Student: The target is the nitroimidazole reductase NimA-like FMN-containing flavoprotein from Actinomycetes.

Target sequence: MTSGSLDVIDVGECYELLASHEVGRIGVNAEHFPLIIPVNYGMDGRTIVIRTHPGTTLTAAAHANVTFEVDEIDRTTRSGWSVLVRGLAEEVGAEHRADLVARTHAAGVAPWAPGEHGNWLRIIPQEVTGRRIVPGRLPWGVDERAYL

Starting minibinder sequence: GIDVDLEQLGPNRLLVRSTLEIGDEEYYLRFLVEQSNPEPGTEYEQKFNTVVENDDSDEDASVDVKVRYEDGELELISLEVETDNGEETYEAQ

This is the structural model for those sequences.
């Protein structure tokens, strides 16, 4: 398949891309609007780990379906990739299984705000899709702004 | 075998946690079923791939879950889970 299907990234490569980056965006359903929040993250296997602060917007994402997206775009060539994860966000704290807590801490995500202690959010993936924006033949490069 | 633990997080939100034994392996699975604007007596089916935990590793699983909206909440009808090692099925009353 050569048309738009060459821009699909297989799941294995999606996880490699996720593991090689540190900043993503979590999509959450807030009261009246969906929100997209930049976060630092780590990976524990295929699970995404995010450090949260108590009482933040991310606390509301706990025990909810969320999205998570990571990308890299070269502005000069207008090429790159995007990986989208749909999954369950769970808050992890001291009351959880010791091995889960240890794995979450080992993912090594630094807080965004200095001196803050927080909870951890894990995203258990349900669907992972990846798209490549390739310049291809030069005339078609304009269309790489498409669907992610 | 397959065990299922259910938690109602709202009228249209059902959290499913399951422990599965397939072959010699034990897996832990968890996901949230959400159904917008559910209608009384209606059945809904979701199919997706997800991750199951086995000790300190992750494996792919295919899930087929069916729920029915009754008495103001989603009720689990069935849960089918397939891994590389086989499949298990849970059927509710």
């Amino acid at each position: 398949m050569t048309s738009g299907s060459l821009d699909v990234i297989d799941v294995g490569e999606c996880y490699e891309l996720l593991a090689s980056h540190e900043v993503g965006r979590i999509g959450v359903n807030a009261e009246h609007f969906p929100l997209i929040i930049p976060v630092n993250y780590g990976m524990d296997g295929r699970t995404i780990v995010i450090r949260t602060h108590p009482g933040t917007t991310l606390t509301a994402a706990a025990h909810a379906n969320v999205t998570f997206e990571v990308d890299e775009i070269d502005r000069t060539t207008r090429s790159g990739w995007s990986v989208l994860v749909r999954g369950l966000a769970e808050e992890v704290g001291a009351e959880h299984r010791a091995d889960l807590v240890a794995r979450t801490h080992a993912a090594g995500v630094a807080p965004w705000a200095p001196g803050e202690h927080g909870n951890w959010l894990r995203i258990i993936p349900q669907e992972v899709t990846g798209r490549r924006i390739v310049p291809g033949r030069l005339p078609w490069g304009v269309d790489e702004r498409a669907y992610l | 075998g397959i065990d299922v633990d259910l938690e109602q997080l709202g009228p249209n939100r059902l959290l499913v946690r399951s422990t599965l034994e397939i072959g010699d392996e034990e897996y832990y699975l968890r996901f949230l079923v959400e159904q917008s604007n559910p209608e009384p007596g209606t059945e809904y089916e979701q199919k997706f791939n997800t991750v199951v935990e086995n000790d300190d590793s992750d494996e792919d699983a295919s899930v087929d879950v069916k729920v029915r909206y009754e008495d103001g909440e989603l009720e689990l009808i069935s849960l089918e889970v397939e891994t590389d090692n086989g499949e298990e099925t849970y059927e509710a009353q």

Tutor: All the structures and effects we discuss are computational predictions, evaluated where the two proteins meet, rather than measurements.

Student: What does Arg17→Gly do in the binder's second strand?

Tutor: The predicted effect is neutral, so the starting design remains our template, the best design so far. Arg17 only grazes the target's His63 and Glu90, and glycine makes no lasting contact. Elsewhere, binder Asp58 gains packing against target Arg46, while binder Arg30 loses it against target Ile124.

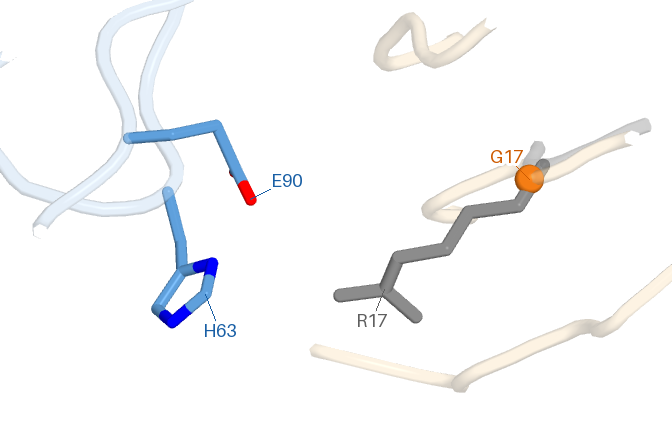
Arg17→Gly, with the old side chain in gray, the new residue in orange and the target's His63 and Glu90 in blue. Here and below, any dashes link polar atoms that lie close in one sampled model; the text goes by what most predictions agree on, which may be fewer bonds.

Student: And Glu34→Arg, in the third strand?

Tutor: The calculation strongly disfavors it. Glu34 has only a marginal contact with target Asn65, yet the mutant cannot be placed reliably on the target. Reversing the charge may matter, but the contacts don't explain so large an effect.

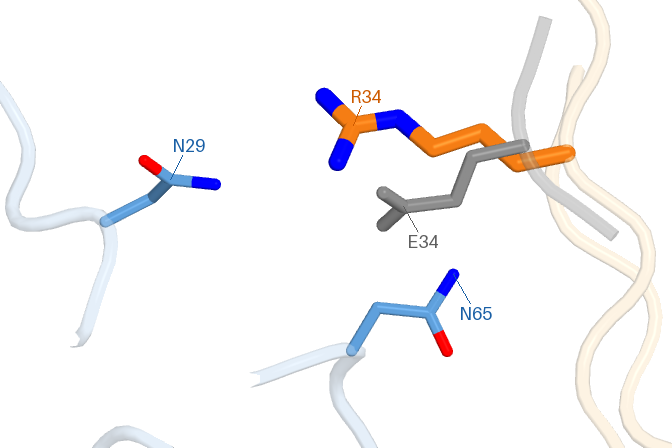
Glu34→Arg, shown with target Asn29 and Asn65.

Student: How does Thr50→Leu fare in the fourth strand?

Tutor: This mutant is expected to be a much weaker binder. Thr50 hydrogen-bonds to the backbone of target Pro125 and rests against Gln126; with leucine, the binding arrangement becomes uncertain. Leucine has no hydroxyl and is larger, so it may fit poorly this close to the target's backbone.

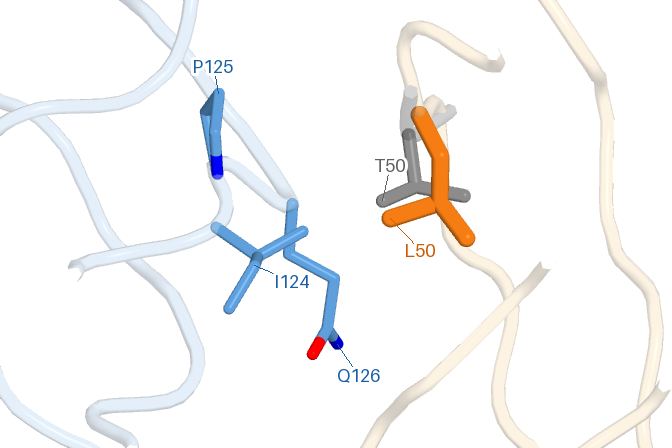
Thr50→Leu, laid onto the template's pose, with target Ile124, Pro125 and Gln126.

Student: What about its neighbor, with Asn49→His?

Tutor: It underperforms badly in silico. Asn49 merely brushes the target's Pro125, Gln126 and Glu127, and with histidine no dependable complex emerges. Such light contacts offer no clear explanation.

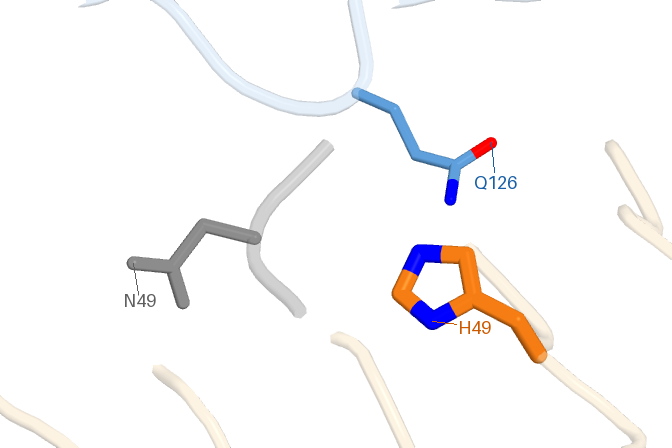
Asn49→His, superimposed on the template's pose, with target Gln126.

Student: And Asn49→Tyr at the same position?

Tutor: The calculation has no real preference, and the template stays. Tyrosine skims the same target residues as asparagine. Since this larger ring is tolerated, size alone is unlikely to account for the histidine result.

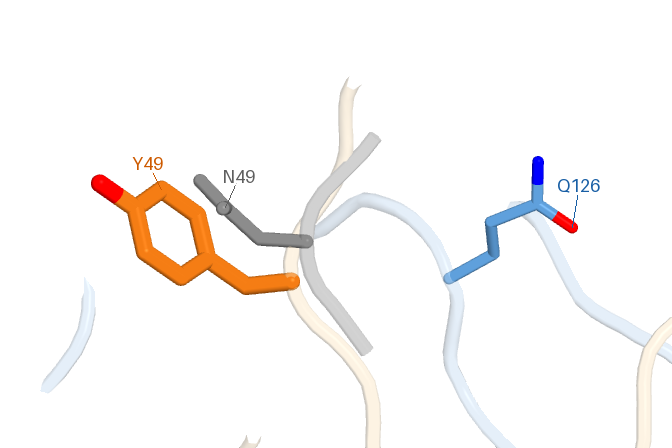
Asn49→Tyr, shown with target Gln126.

Student: Back in the second strand, what happens with Arg13→Leu?

Tutor: The predicted effect is strongly negative. Arg13 donates a hydrogen bond to the backbone of target His63. Leucine's shorter, nonpolar side chain cannot do that, which may be why the mutant has no well-defined position on the target.

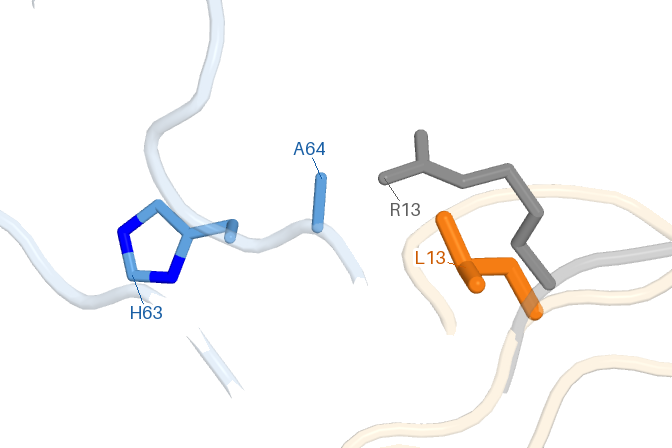
Arg13→Leu, with the target's His63 and Ala64.

Student: What does Leu32→Gly do in the third strand?

Tutor: It is heavily disfavored by the calculation. Leu32 nestles against the target's Ala64 and Asn65, and its backbone hydrogen-bonds to Asn65. The glycine mutant yields no trustworthy complex. Glycine keeps the backbone groups, but removing the side chain probably both sacrifices the packing and loosens the strand.

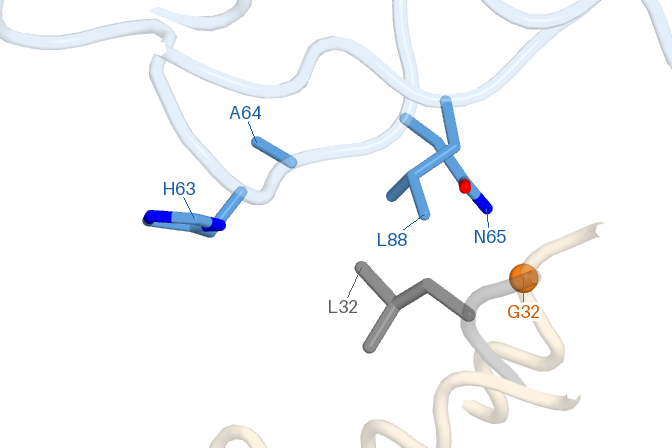
Leu32→Gly, with target His63, Ala64, Asn65 and Leu88.

Student: Suppose the replacement is Leu32→Gln instead?

Tutor: That is expected to be a weaker binder than the template, though the drop is smaller than with glycine. Its placement is also uncertain. Glutamine offers roughly leucine's bulk with a polar tip, which suggests that the patch around target Ala64 prefers a hydrophobic partner.

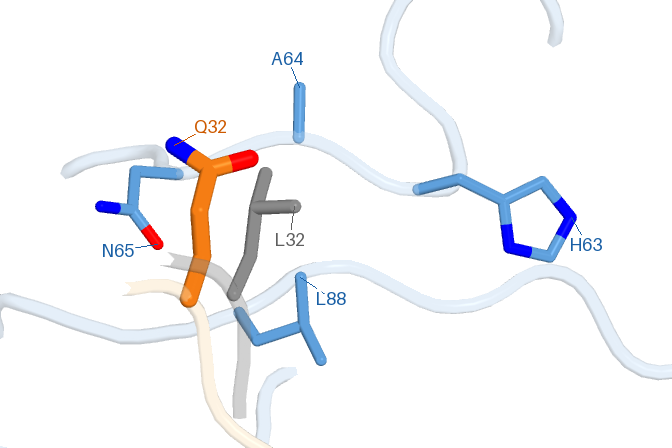
Leu32→Gln, with target His63, Ala64, Asn65 and Leu88.

Student: How about Thr50→Ser, in the fourth strand?

Tutor: It outperforms the template in silico and takes its place. Serine gives up threonine's hydrogen bond and only lightly contacts the target's Ile124, Pro125 and Gln126. However, binder Val51 now forms a backbone-to-backbone hydrogen bond with Pro125, and binder Asp58 packs against target Arg46. A smaller side chain may let the two backbones approach each other, which would also fit the poor result with leucine.

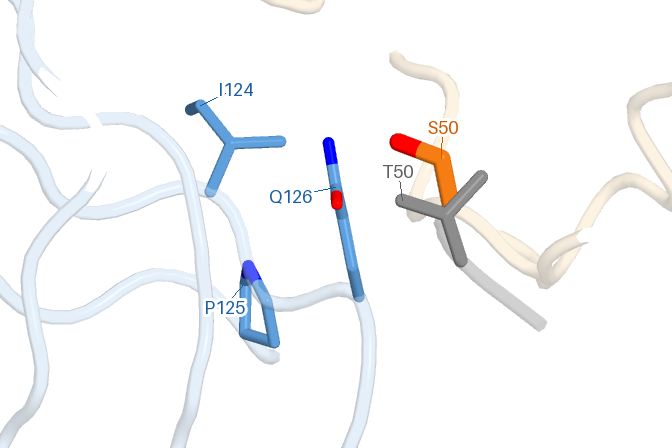
Thr50→Ser, with the target's Ile124, Pro125 and Gln126.

Student: With Ser50 in place, what does Arg30→Ser do in the third strand?

Tutor: The predicted effect is positive, and this mutant becomes the template. Arg30 lies against the target's Leu88, Glu90 and Ile124 and forms a salt bridge with Glu90, but it also sits near the target's positively charged Arg122. Serine has only faint contact with that patch. Meanwhile, binder Leu15 gains packing with target His63, binder Tyr28 with target Arg97, and the backbone of binder Asp58 hydrogen-bonds to target Arg46. Relief from crowding and charge repulsion plausibly outweighs the lost salt bridge.

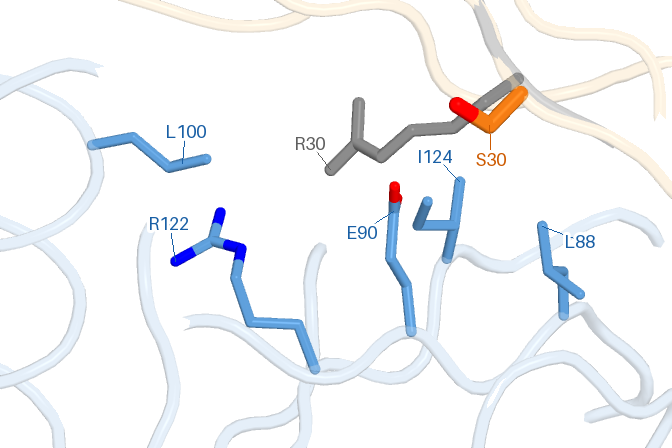
Arg30→Ser, with target Leu88, Glu90, Leu100, Arg122 and Ile124.

Student: What comes of Asp58→Ile, in the fifth strand?

Tutor: The calculation disfavors it. Asp58 holds target Arg46 through a salt bridge and hydrogen bonds involving each residue's backbone. Isoleucine leans on target Asp44 instead. Binder Ser50 picks up a hydrogen bond to target Pro125, and binder Asp60 packs against Arg46, but the recently gained contacts of binder Leu15, Tyr28 and Val51 disappear. Aspartate's grip on Arg46 seems to help align the wider interface.

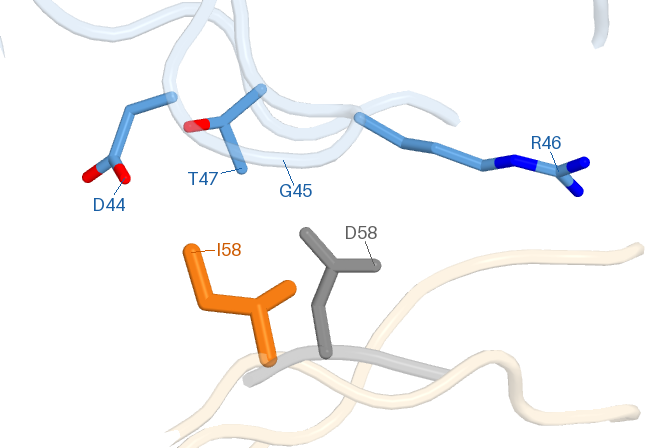
Asp58→Ile, with target Asp44, Gly45, Arg46 and Thr47.

Student: And next door, Ser57→Gln?

Tutor: It is expected to bind about as well as the template, so Ser57 stays. Neither side chain keeps a consistent contact with the target. Binder Val51 gains packing with target Arg46 and binder Glu53 a salt bridge with target Arg97, while the backbone of binder Asp58 loses its hydrogen bond to Arg46. These shifts may roughly cancel.

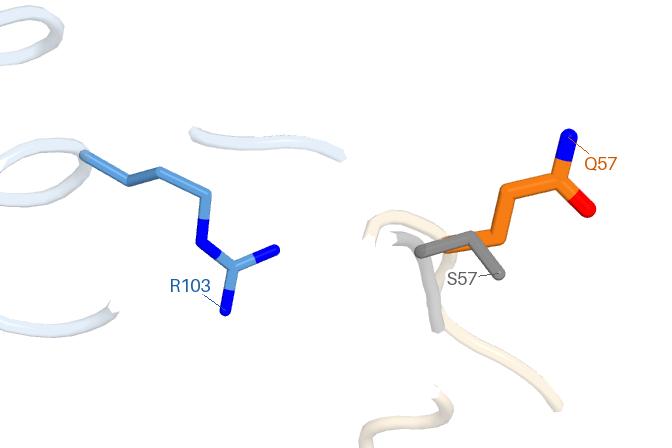
Ser57→Gln, shown with target Arg103.

Student: Further along that strand, how does Asp60→Val fare?

Tutor: It is favored by the calculation and joins Ser30 and Ser50 in the template. Asp60 forms a salt bridge with target Arg46, which valine hardly reaches. Binder Val51 regains its packing against Arg46, although binder Leu15 loses target His63 and binder Glu53 moves near the like-charged target Asp44. Perhaps Asp58 is enough of a charge partner for Arg46, but these mixed changes don't fully explain the gain.

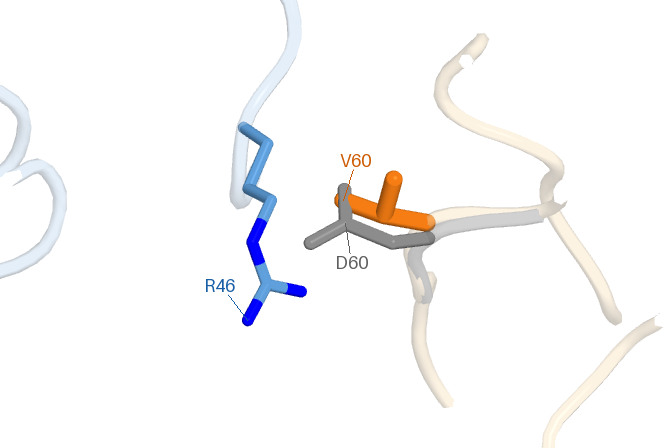
Asp60→Val, shown with target Arg46.

Student: What about Ser30→Glu, back in the third strand?

Tutor: That mutant underperforms by a wide margin in silico. In the current template, Ser30 hydrogen-bonds to target Glu90. Glutamate presses against the target's Leu88 and Glu90, bringing negative charges together, and their repulsion is a likely cause. Binder Leu15 also loses its packing with Leu88, and the backbone of binder Asn54 loses a hydrogen bond to target Arg103.

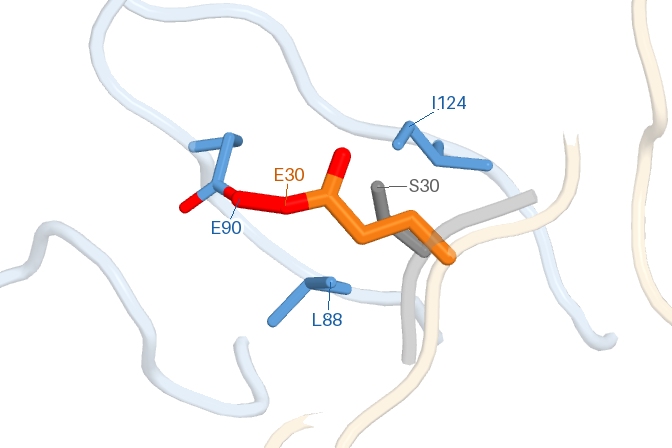
Ser30→Glu, with the target's Leu88, Glu90 and Ile124.

Student: And Leu32→His, in the same strand?

Tutor: Much weaker binding is predicted, so leucine stays. Its packing against target Ala64 and Asn65 and its backbone hydrogen bond give way to glancing contacts with the target's His63, Ala64, Asn65 and Leu88. Binder Arg13 also loses its hydrogen bond to His63. New contacts, from binder Leu15 to His63 and from binder Glu53 to target Thr47, apparently don't compensate. As with glutamine, a more polar side chain seems ill suited here.

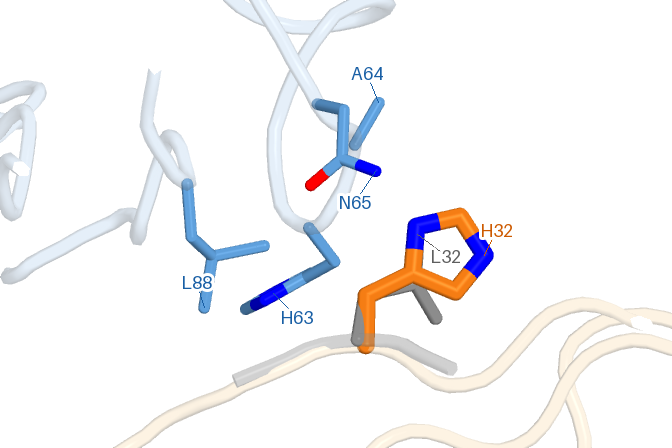
Leu32→His, with target His63, Ala64, Asn65 and Leu88.

Student: Which design comes out best overall?

Tutor: The template carrying Thr50→Ser, Arg30→Ser and Asp60→Val. It is expected to be a much stronger binder than the starting design, and its interface is predicted with confidence.

Final sequence: GIDVDLEQLGPNRLLVRSTLEIGDEEYYLSFLVEQSNPEPGTEYEQKFNSVVENDDSDEVASVDVKVRYEDGELELISLEVETDNGEETYEAQ

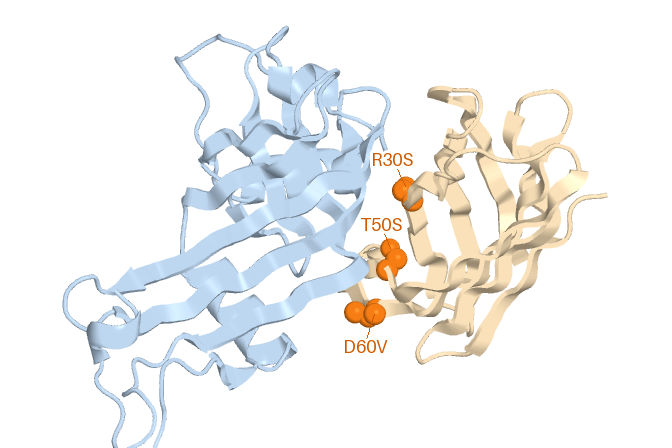
The whole final complex, with the target in pale blue, the binder in pale orange and the side chains that differ from the start as orange spheres.

Student: So what does this target want from a binder?

Tutor: The predictions favor keeping three binder anchors: Arg13, a long hydrogen-bond donor reaching the backbone of target His63; Leu32, a hydrophobic side chain against target Ala64 and Asn65; and Asp58, an acidic partner for target Arg46. Around them, binder Leu15, Tyr28 and Phe48 pack against target Leu88, Arg97 and Gln126, respectively, though no replacement tests their importance.

They also favor small polar side chains at binder positions 30 and 50. Ser30 hydrogen-bonds to target Glu90, which also forms a salt bridge with binder Arg17 in the final design, and Ser50 appears to leave room for binder Val51 to pair with the backbone of target Pro125. At binder position 60, valine is preferred to aspartate, so a salt bridge is not always worth keeping.

On the binder, the calculation argues against long charged side chains at 30, leucine at 13 or 50, isoleucine at 58, and glycine or polar replacements at 32. It also disfavors arginine at 34 and histidine at 49, so even a position with little target contact may not be free to change.